The binder covers a patch of the Giardia 20S proteasome alpha subunit 6 where a stretch of β-strand lies beside a helical segment. The strand offers backbone for hydrogen bonding, and the surrounding surface mixes hydrophobic and charged side chains. The binder is a nanobody, numbered sequentially along its chain rather than by an antibody scheme. All structures and binding changes described here are computed, not measured.

Target sequence: MSYDSDVATFSPTGKLNQITYAMEAPSFGSPSVGLASKDAVVLVAVRRQTTPLSSFQDKLFEVDKHIGICISGIYADAYKMLRLLRDECTEYTYVYDTPHPVGPLVAKLAEDAQARTQFWGYRPYGASLLIGGIDTRNNKQTPRLYVLSPNAVFKEYRAVSLGMGSQTINTHLKSHVDEYENASVERLIALALDSLGTGVKDCRPSEKNLSIGVLDRTTGGVLRILTKEEILPHIQRFELDNPLQDIDQDSDNLD

Starting nanobody: QVQLQESGGGLVQAGGSLRLSCTTSGFIDNQYYMSWFRQAPGEEREFVGEIRAGSGSTRYADSVKGRFTISRDNAKNTFYLQMNSLKTEDTAVYYCARRFIMQVNPYDPKQYDPWGQGTQVTVSS

Predicted complex (target, then binder):
């Protein structure tokens, strides 16, 4: 006899509930943004501190020299996905002596994710990945940006956000859609920070909570995670352009 | 919810012209590219060209560049593919589809939703 949990997991109603829950889990995580131009991909993540005494939880990870990701959702699932990506890249490079192409890598992970939605004894991943990388084909390096969702669907974006407040952040990103292709790395970072600033106030970018990864074909196409010193000028520009709103307490007290 | 319907296919002699239409069931949404694909028997769907609904800017596959033109008529919620100097290798089922402006890679059919049902174009020698 199948367990009640096995039956509920693989029945049409139980499987639909699992997928629905898995699709919602990424929206509880702190926000991240990915932007791509013709020359670069920028990944920007806001980390959260879960307790006052804990360190900020990492969201931006290297998969290989030419690929970085931001994770959102259930961290155990995301770490398993990260390991699968790293293992595939290592094996590919060993066999073919070339870096793994980004699109096919994402597709291989999507196959694993799809199997988890279809087979007995598995549950869907409760995480989304924001995947940025540089493809090299015929001596041409091309930035790529993907999102893989828990329903195993992946799509390629010019700009996209995950996590809390992503609907508002994505609306801001859409209003700048024509700027990304020819934007400098500095402009991409500025657009990412401005978009994050439209999201949930608890996740406003600051020099303490921000991670920025840059993949730039003009400087070799290798993931560079910015230091705090490199982040500071971007935060200073962000604060000038997006000042915290002063609230007139006398006006509010008239209520 | 949005539905796309192609029309205007048919038989035409090589060197001739044909205009296809793609009618949307609602207002043209500026947040999308409207694209044409074609599929010959036994082959995968091939990108033909696209128009950005908001700006009207276009992009074409190299195989049709200079011969095909995409345009729009917002009042009729319709996009057109004007095909000139047709060749026998242009014979295919032609599909219209749309892609959200934040999604890239116009050549990947997975980036498109919804699709029309297709209209046959046959170019005789």
């Amino acid at each position: 006899m199948s367990y009640d949990s096995d039956v509920a997991t693989f029945s049409p109603t139980g499987k639909l509930n699992q997928i629905t829950y898995a699709m919602e889990a990424p929206s509880f995580g702190s926000p991240s943004v990915g932007l791509a131009s013709k020359d670069a991909v920028v990944l920007v993540a806001v980390r959260r501190q879960t307790t006052p005494l804990s360190s900020f939880q990492d969201k931006l990870f290297e998969v290989d020299k030419h690929i970085g990701i931001c994770i959102s959702g259930i961290y155990a699932d995301a770490y398993k996905m990260l390991r699968l990506l790293r293992d595939e890249c290592t094996e590919y490079t060993y066999v073919y002596d070339t870096p793994h192409p980004v699109g096919p890598l994402v597709a291989k992970l999507a196959e694993d994710a799809q199997a988890r939605t279809q087979f007995w004894g598995y549950r869907p991943y409760g995480a989304s990945l924001l995947i940025g990388g540089i493809d090299t084909r015929n001596n041409k390096q091309t930035p790529r940006l993907y999102v893989l969702s828990p329903n195993a669907v992946f799509k390629e974006y010019r700009a996209v956000s995950l996590g809390m407040g992503s609907q508002t952040i994505n609306t801001h990103l859409k209003s700048h859609v024509d700027e990304y292709e020819n934007a400098s790395v500095e402009r991409l970072i500025a657009l990412a920070l401005d978009s994050l600033g439209t999201g949930v106030k608890d996740c406003r970018p600051s020099e303490k909570n921000l991670s920025i990864g840059v993949l730039d074909r003009t400087t070799g196409g290798v993931l560079r995670i910015l230091t705090k010193e490199e982040i500071l000028p971007h935060i200073q520009r962000f604060e000038l352009d997006n000042p915290l709103q002063d609230i007139d307490q006398d006006s509010d007290n008239l209520d | 919810q949005v539905q796309l319907q192609e029309s205007g296919g048919g038989l035409v002699q090589a060197g001739g012209s044909l205009r296809l239409s793609c009618t949307t069931s609602g207002f043209i949404d500026n947040q999308y590219y409207m694209s044409w694909f074609r599929q010959a028997p036994g082959e995968e769907r091939e990108f033909v060209g696209e128009i950005r609904a908001g700006s009207g800017s276009t992009r074409y596959a190299d195989s049709v560049k200079g011969r095909f033109t995409i345009s729009r008529d917002n009042a009729k919620n319709t996009f057109y593919l004007q095909m000139n100097s047709l060749k026998t290798e242009d014979t295919a089922v032609y599909y219209c589809a749309r892609r959200f402006i934040m999604q890239v890679n116009p050549y990947d059919p997975k980036q498109y939703d919804p699709w029309g049902q297709g209209t046959q174009v046959t170019v005789s020698s």

In the starting model, CDR3 makes most of the interface, with binder Met102 and Val104 pairing backbone to backbone with target Arg158 and Glu156. Each mutant is built on the running best, initially this design, and compared with it.

## Arg52→Asp/Met102→Phe

Binder Arg52, in CDR2, forms a salt bridge with target Asp178, while Met102 lies against target Arg158, Ala159, Leu173, Lys174 and Val177. This mutant is predicted to bind far less tightly than the running best and is dropped. It has no reliable modelled pose. Charge repulsion at Asp178 and crowding by the rigid ring are both plausible causes.

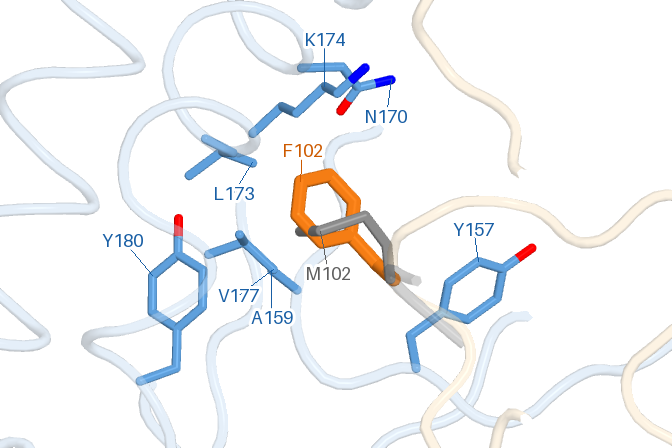
Met102→Phe near target Leu173, Lys174 and Val177, with the old side chain gray, the new one orange and target residues blue. These views use one predicted model apiece and draw its polar contacts as dashes; the description keeps to bonds found in a majority of the models.

## Gln103→Ile/Val104→Met

In CDR3, Gln103 rests on target Lys155 and Tyr157, and Val104 on Glu156, Tyr157 and Arg158. The mutant shows a computed gain in affinity and becomes the running best. Both new residues keep the same partners, the backbone pairing holds, and binder Met102 now also reaches target Tyr180. Greater hydrophobic coverage of the strand may explain the gain, though neither mutation can be credited alone.

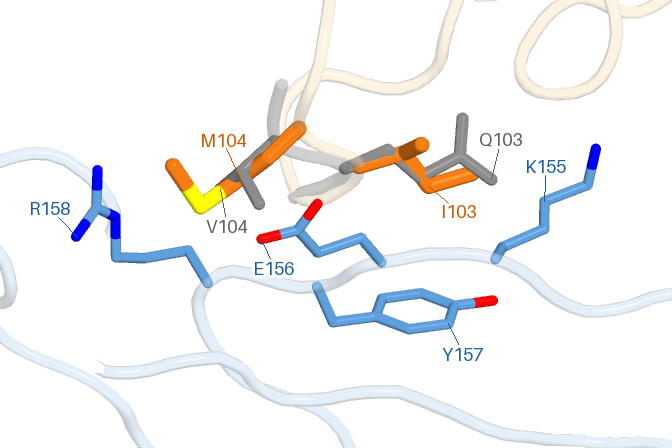
Gln103→Ile/Val104→Met beside target Lys155, Glu156, Tyr157 and Arg158.

## Phe100→Ala/Asn105→Ser

In CDR3, Phe100 leans on target Lys174, and Asn105 only grazes Glu156. Introducing these mutations is expected to lower binding sharply, so neither is kept. The nanobody cannot be placed with confidence. Alanine may give up the ring's contact with the lysine while offering nothing in return, but the serine could also contribute.

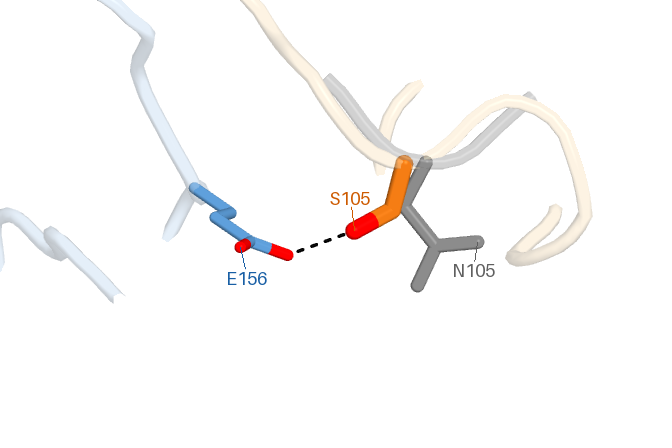
Asn105→Ser beside target Glu156.

## Ile101→Trp/Met104→Val

Binder Ile101, in CDR3, touches target Val177, and Met104 lies along Glu156, Tyr157 and Arg158. The mutant is modelled as binding far less tightly than the running best, which stands. No dependable pose emerges. Returning to valine may weaken packing on the strand, and the effect of tryptophan cannot be separated from it here.

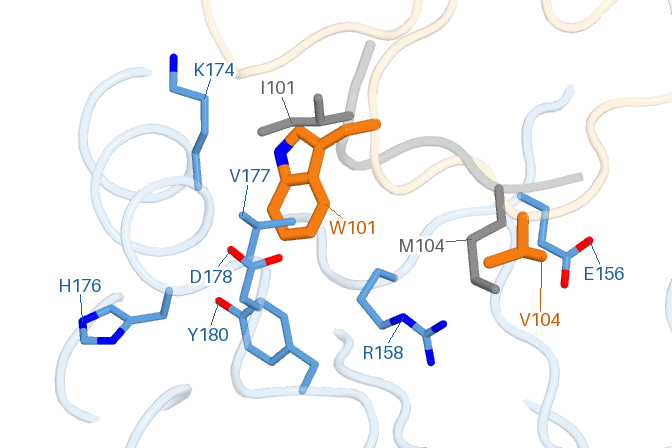
Ile101→Trp/Met104→Val laid onto the earlier design's pose, near target Glu156, Arg158, Val177 and Tyr180.

## Phe100→Glu/Met102→Trp

Binder Phe100 contacts target Lys174, while Met102 sits among Ala159, Leu173, Lys174, Val177 and Tyr180. The prediction is a loss in affinity, and the mutant is set aside. Glu100 forms a salt bridge with target Lys174. Trp102 keeps the backbone bond but lies against target Tyr157, Asn170 and Lys174, and binder Gln31 and Lys110 lose their hydrogen bonds to the target. The indole probably fits the hydrophobic site poorly, outweighing any benefit from the charge pair.

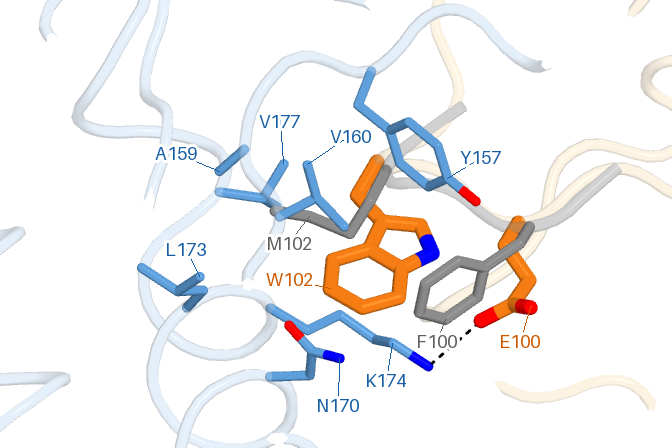
Phe100→Glu/Met102→Trp among target Tyr157, Asn170, Leu173 and Lys174.

## Met102→Ile/Ile103→Asp

Binder Met102 spans the target's strand and helix, and Ile103 covers target Lys155 and Tyr157. These mutations are predicted to reduce binding greatly and are discarded. The pose is too uncertain to read. A β-branched isoleucine may lack methionine's reach, and aspartate may be costly to bury against the tyrosine.

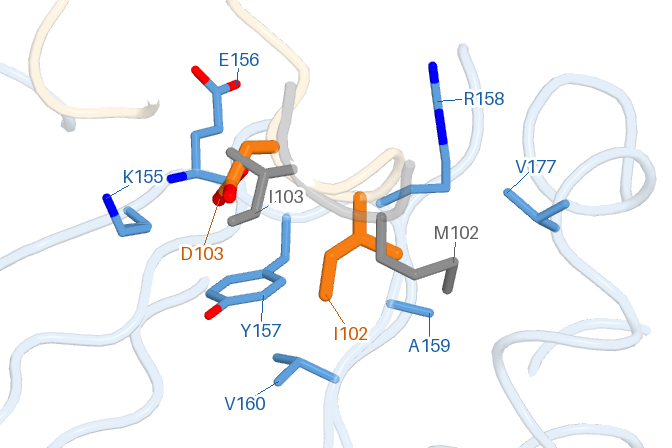
Met102→Ile/Ile103→Asp laid onto the earlier design's pose, near target Lys155, Tyr157, Ala159 and Val177.

## Met102→Phe/Met104→Thr

Both binder methionines pair with target backbone, Met102 at Arg158 and Met104 at Glu156. This mutant is expected to bind much less tightly than the running best and is not retained. There is no trustworthy pose, but long, flexible side chains may suit these sites better than a rigid ring and a short polar branch.

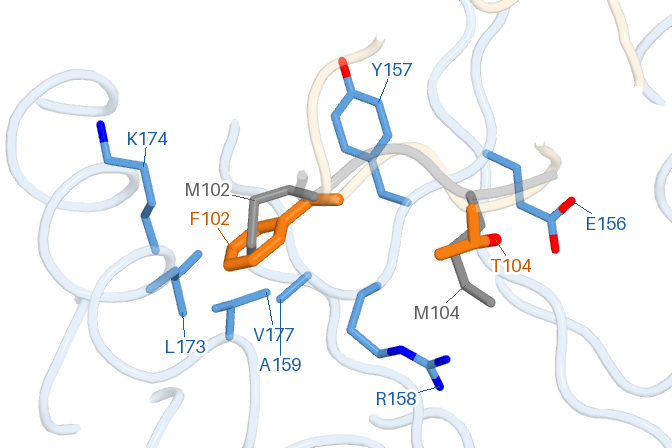
Met102→Phe/Met104→Thr laid onto the earlier design's pose, near target Glu156, Arg158 and Leu173.

## Phe100→Thr/Ile103→Phe

Binder Phe100 meets target Lys174, and Ile103 meets Lys155 and Tyr157. The computed result is a large loss in affinity, leaving the running best unchanged. With no settled pose, contacts cannot explain it. Threonine may offer the lysine too little, or phenylalanine may be too bulky beside the strand.

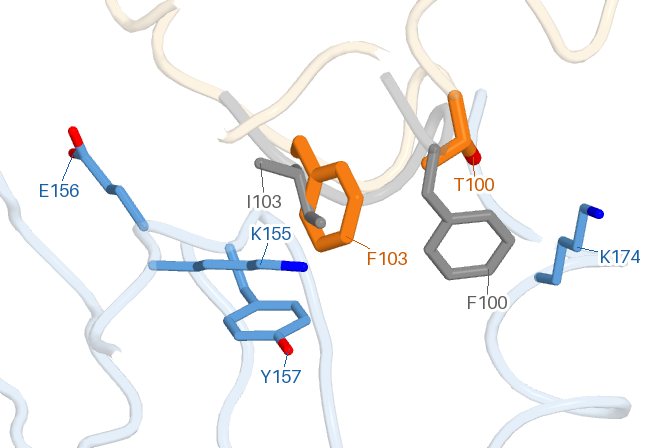
Phe100→Thr/Ile103→Phe with target Lys155, Tyr157 and Lys174.

## Phe100→Asp/Gln111→Asn

Binder Phe100 rests on target Lys174, while Gln111, later in CDR3, touches target Lys155 and hydrogen-bonds to the Glu156 backbone. Introducing the pair is predicted to raise binding, and it becomes the running best. Asp100 forms a salt bridge with target Lys174, Asn111 only brushes Lys155, and binder Gln31 and Lys110 lose hydrogen bonds. The salt bridge is the likeliest benefit, though it is not isolated. Glu100 makes the same bridge in a mutant that fares worse, but there Met102 is also replaced.

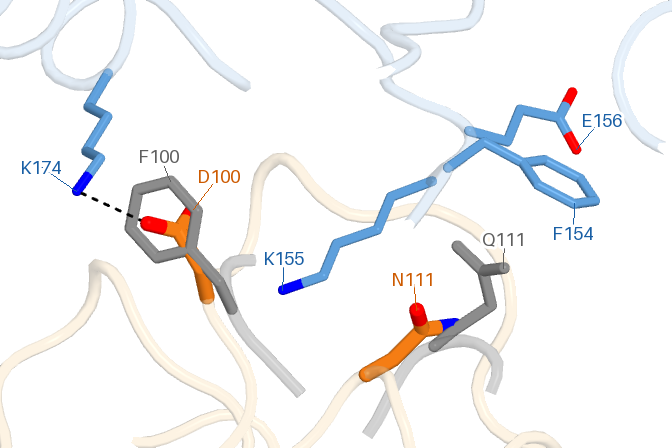
Phe100→Asp/Gln111→Asn with target Lys155, Glu156 and Lys174.

## Ile101→Trp/Lys110→Asp

In CDR3, Ile101 contacts target Val177, and Lys110 scarcely reaches Lys155. The mutant is predicted to bind more tightly than the running best and replaces it. Trp101 spreads over target Arg158, Ala159, Val177 and Tyr180, with a backbone hydrogen bond to Arg158, while Asp110 stays peripheral. In CDR1, Asn30, Gln31 and Tyr33 gain hydrogen bonds to target Asp178, Lys174 and Arg158, respectively.

Binder Met102 gives up target Val177 and Tyr180, so the indole appears to take over that surface. Removing a positive charge near Lys155 may also help. Since Trp101 is tolerated here, suspicion in Ile101→Trp/Met104→Val shifts toward the valine.

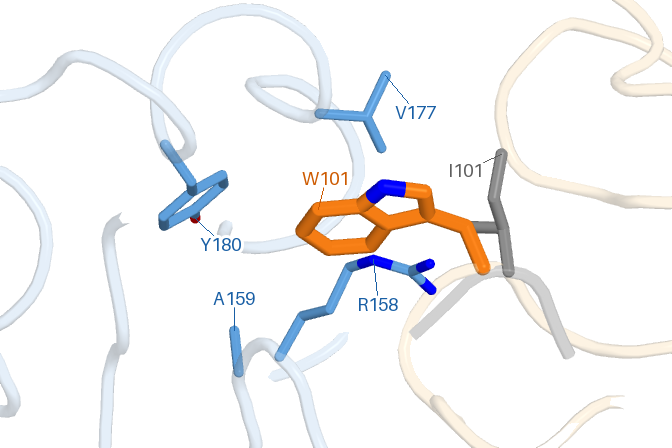
Ile101→Trp with target Arg158, Ala159, Val177 and Tyr180.

## Gln31→Asp/Met104→Val

Binder Gln31 touches target Lys174 and hydrogen-bonds to its backbone, while Met104 covers target Glu156 through Arg158. These mutations are expected to lower binding steeply and are left behind. Asp31 forms a salt bridge with target Lys174 and touches Val177, and Val104 keeps methionine's partners, but binder Tyr33 loses its hold on target Arg158. That loss, or thinner packing from valine, may outweigh the new salt bridge.

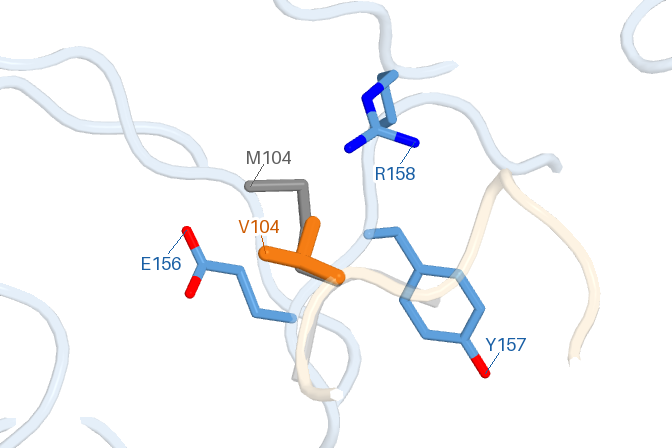
Met104→Val beside target Glu156, Tyr157 and Arg158.

## Asn30→Trp/Met102→Leu

Binder Asn30 touches target Val177 and hydrogen-bonds to Asp178. Met102 now nestles among target Ala159, Val160, Asn170, Leu173 and Lys174. The mutant is modelled as binding far less tightly than the running best and is dropped. Its placement is unresolved. Tryptophan may crowd the helix, or branched leucine may not fit where methionine does.

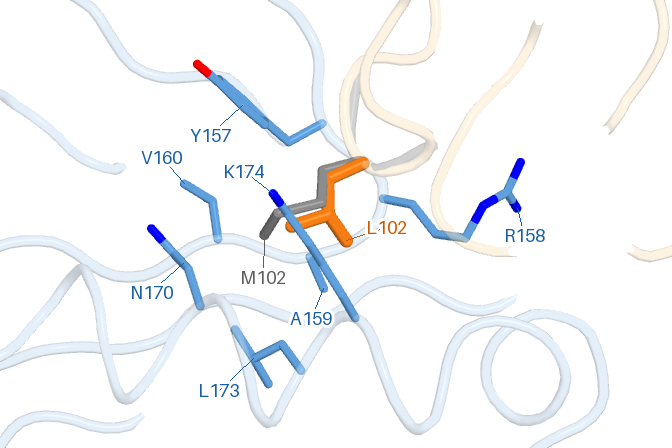
Met102→Leu among target Ala159, Val160, Asn170, Leu173 and Lys174.

## Gln31→Glu/Asn111→Asp

Binder Gln31 bonds to the backbone of target Lys174, and Asn111 lies against Lys155. Predicted binding is much weaker than for the running best, which is retained. Asp111 gains a salt bridge with target Lys155, but Glu31 touches Lys174 without the hydrogen bond. Binder Asn30 also loses its bond to target Asp178, and Tyr33 its packing against Arg158. Glutamate cannot donate a hydrogen bond as glutamine can, which may loosen CDR1.

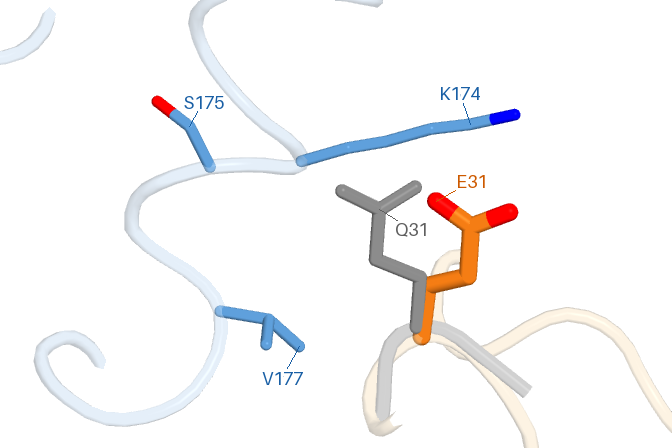
Gln31→Glu near target Lys174, Ser175 and Val177.

## Arg52→Ile/Asp110→Asn

Binder Arg52 pairs with target Asp178, while Asp110 only skims Lys155. The mutant shows a large computed loss in affinity and is not kept. Ile52 makes no lasting contact, and Asn110 remains marginal. Binder Gln31 loses its bond to target Lys174, and Tyr33 its packing against Arg158. The missing salt bridge is the likeliest cause, although the charge change at 110 may contribute.

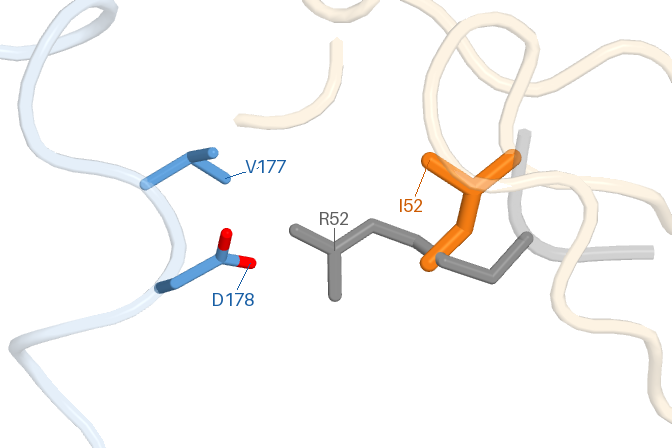
Arg52→Ile near target Val177 and Asp178.

## The overall best design

The best design carries Phe100→Asp/Ile101→Trp/Gln103→Ile/Val104→Met/Lys110→Asp/Gln111→Asn. It is predicted to bind far more tightly than the start, with a confidently modelled interface.

Final sequence: QVQLQESGGGLVQAGGSLRLSCTTSGFIDNQYYMSWFRQAPGEEREFVGEIRAGSGSTRYADSVKGRFTISRDNAKNTFYLQMNSLKTEDTAVYYCARRDWMIMNPYDPDNYDPWGQGTQVTVSS

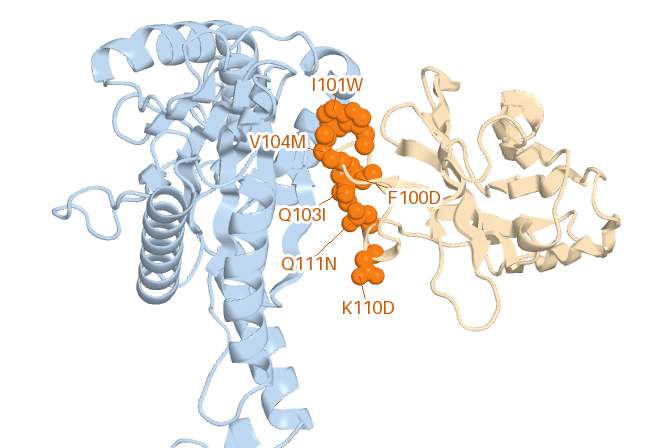
The whole final complex, with the target pale blue, the binder pale orange and side chains that differ from the start as orange spheres.

## What this target wants

The predictions favor a CDR3 that pairs with the backbone of target Glu156 and Arg158 and covers the nearby surface with hydrophobic side chains: flexible methionines at binder positions 102 and 104, a broad aromatic at 101 and isoleucine at 103. Around this core, they favor aspartate at 100 facing target Lys174, arginine at 52 facing target Asp178, and neutral hydrogen-bonding residues at 30, 31 and 33. Binder positions 110 and 111 sit at the edge.

Because the mutations come in pairs, these single-position preferences are inferences. Even so, every mutant that replaces binder Met102 or Arg52, shortens Met104, makes Gln31 acidic or puts a small neutral residue at 100 is predicted to bind less tightly. The predictions argue against those changes, and against adding salt bridges at the expense of existing packing and hydrogen bonds.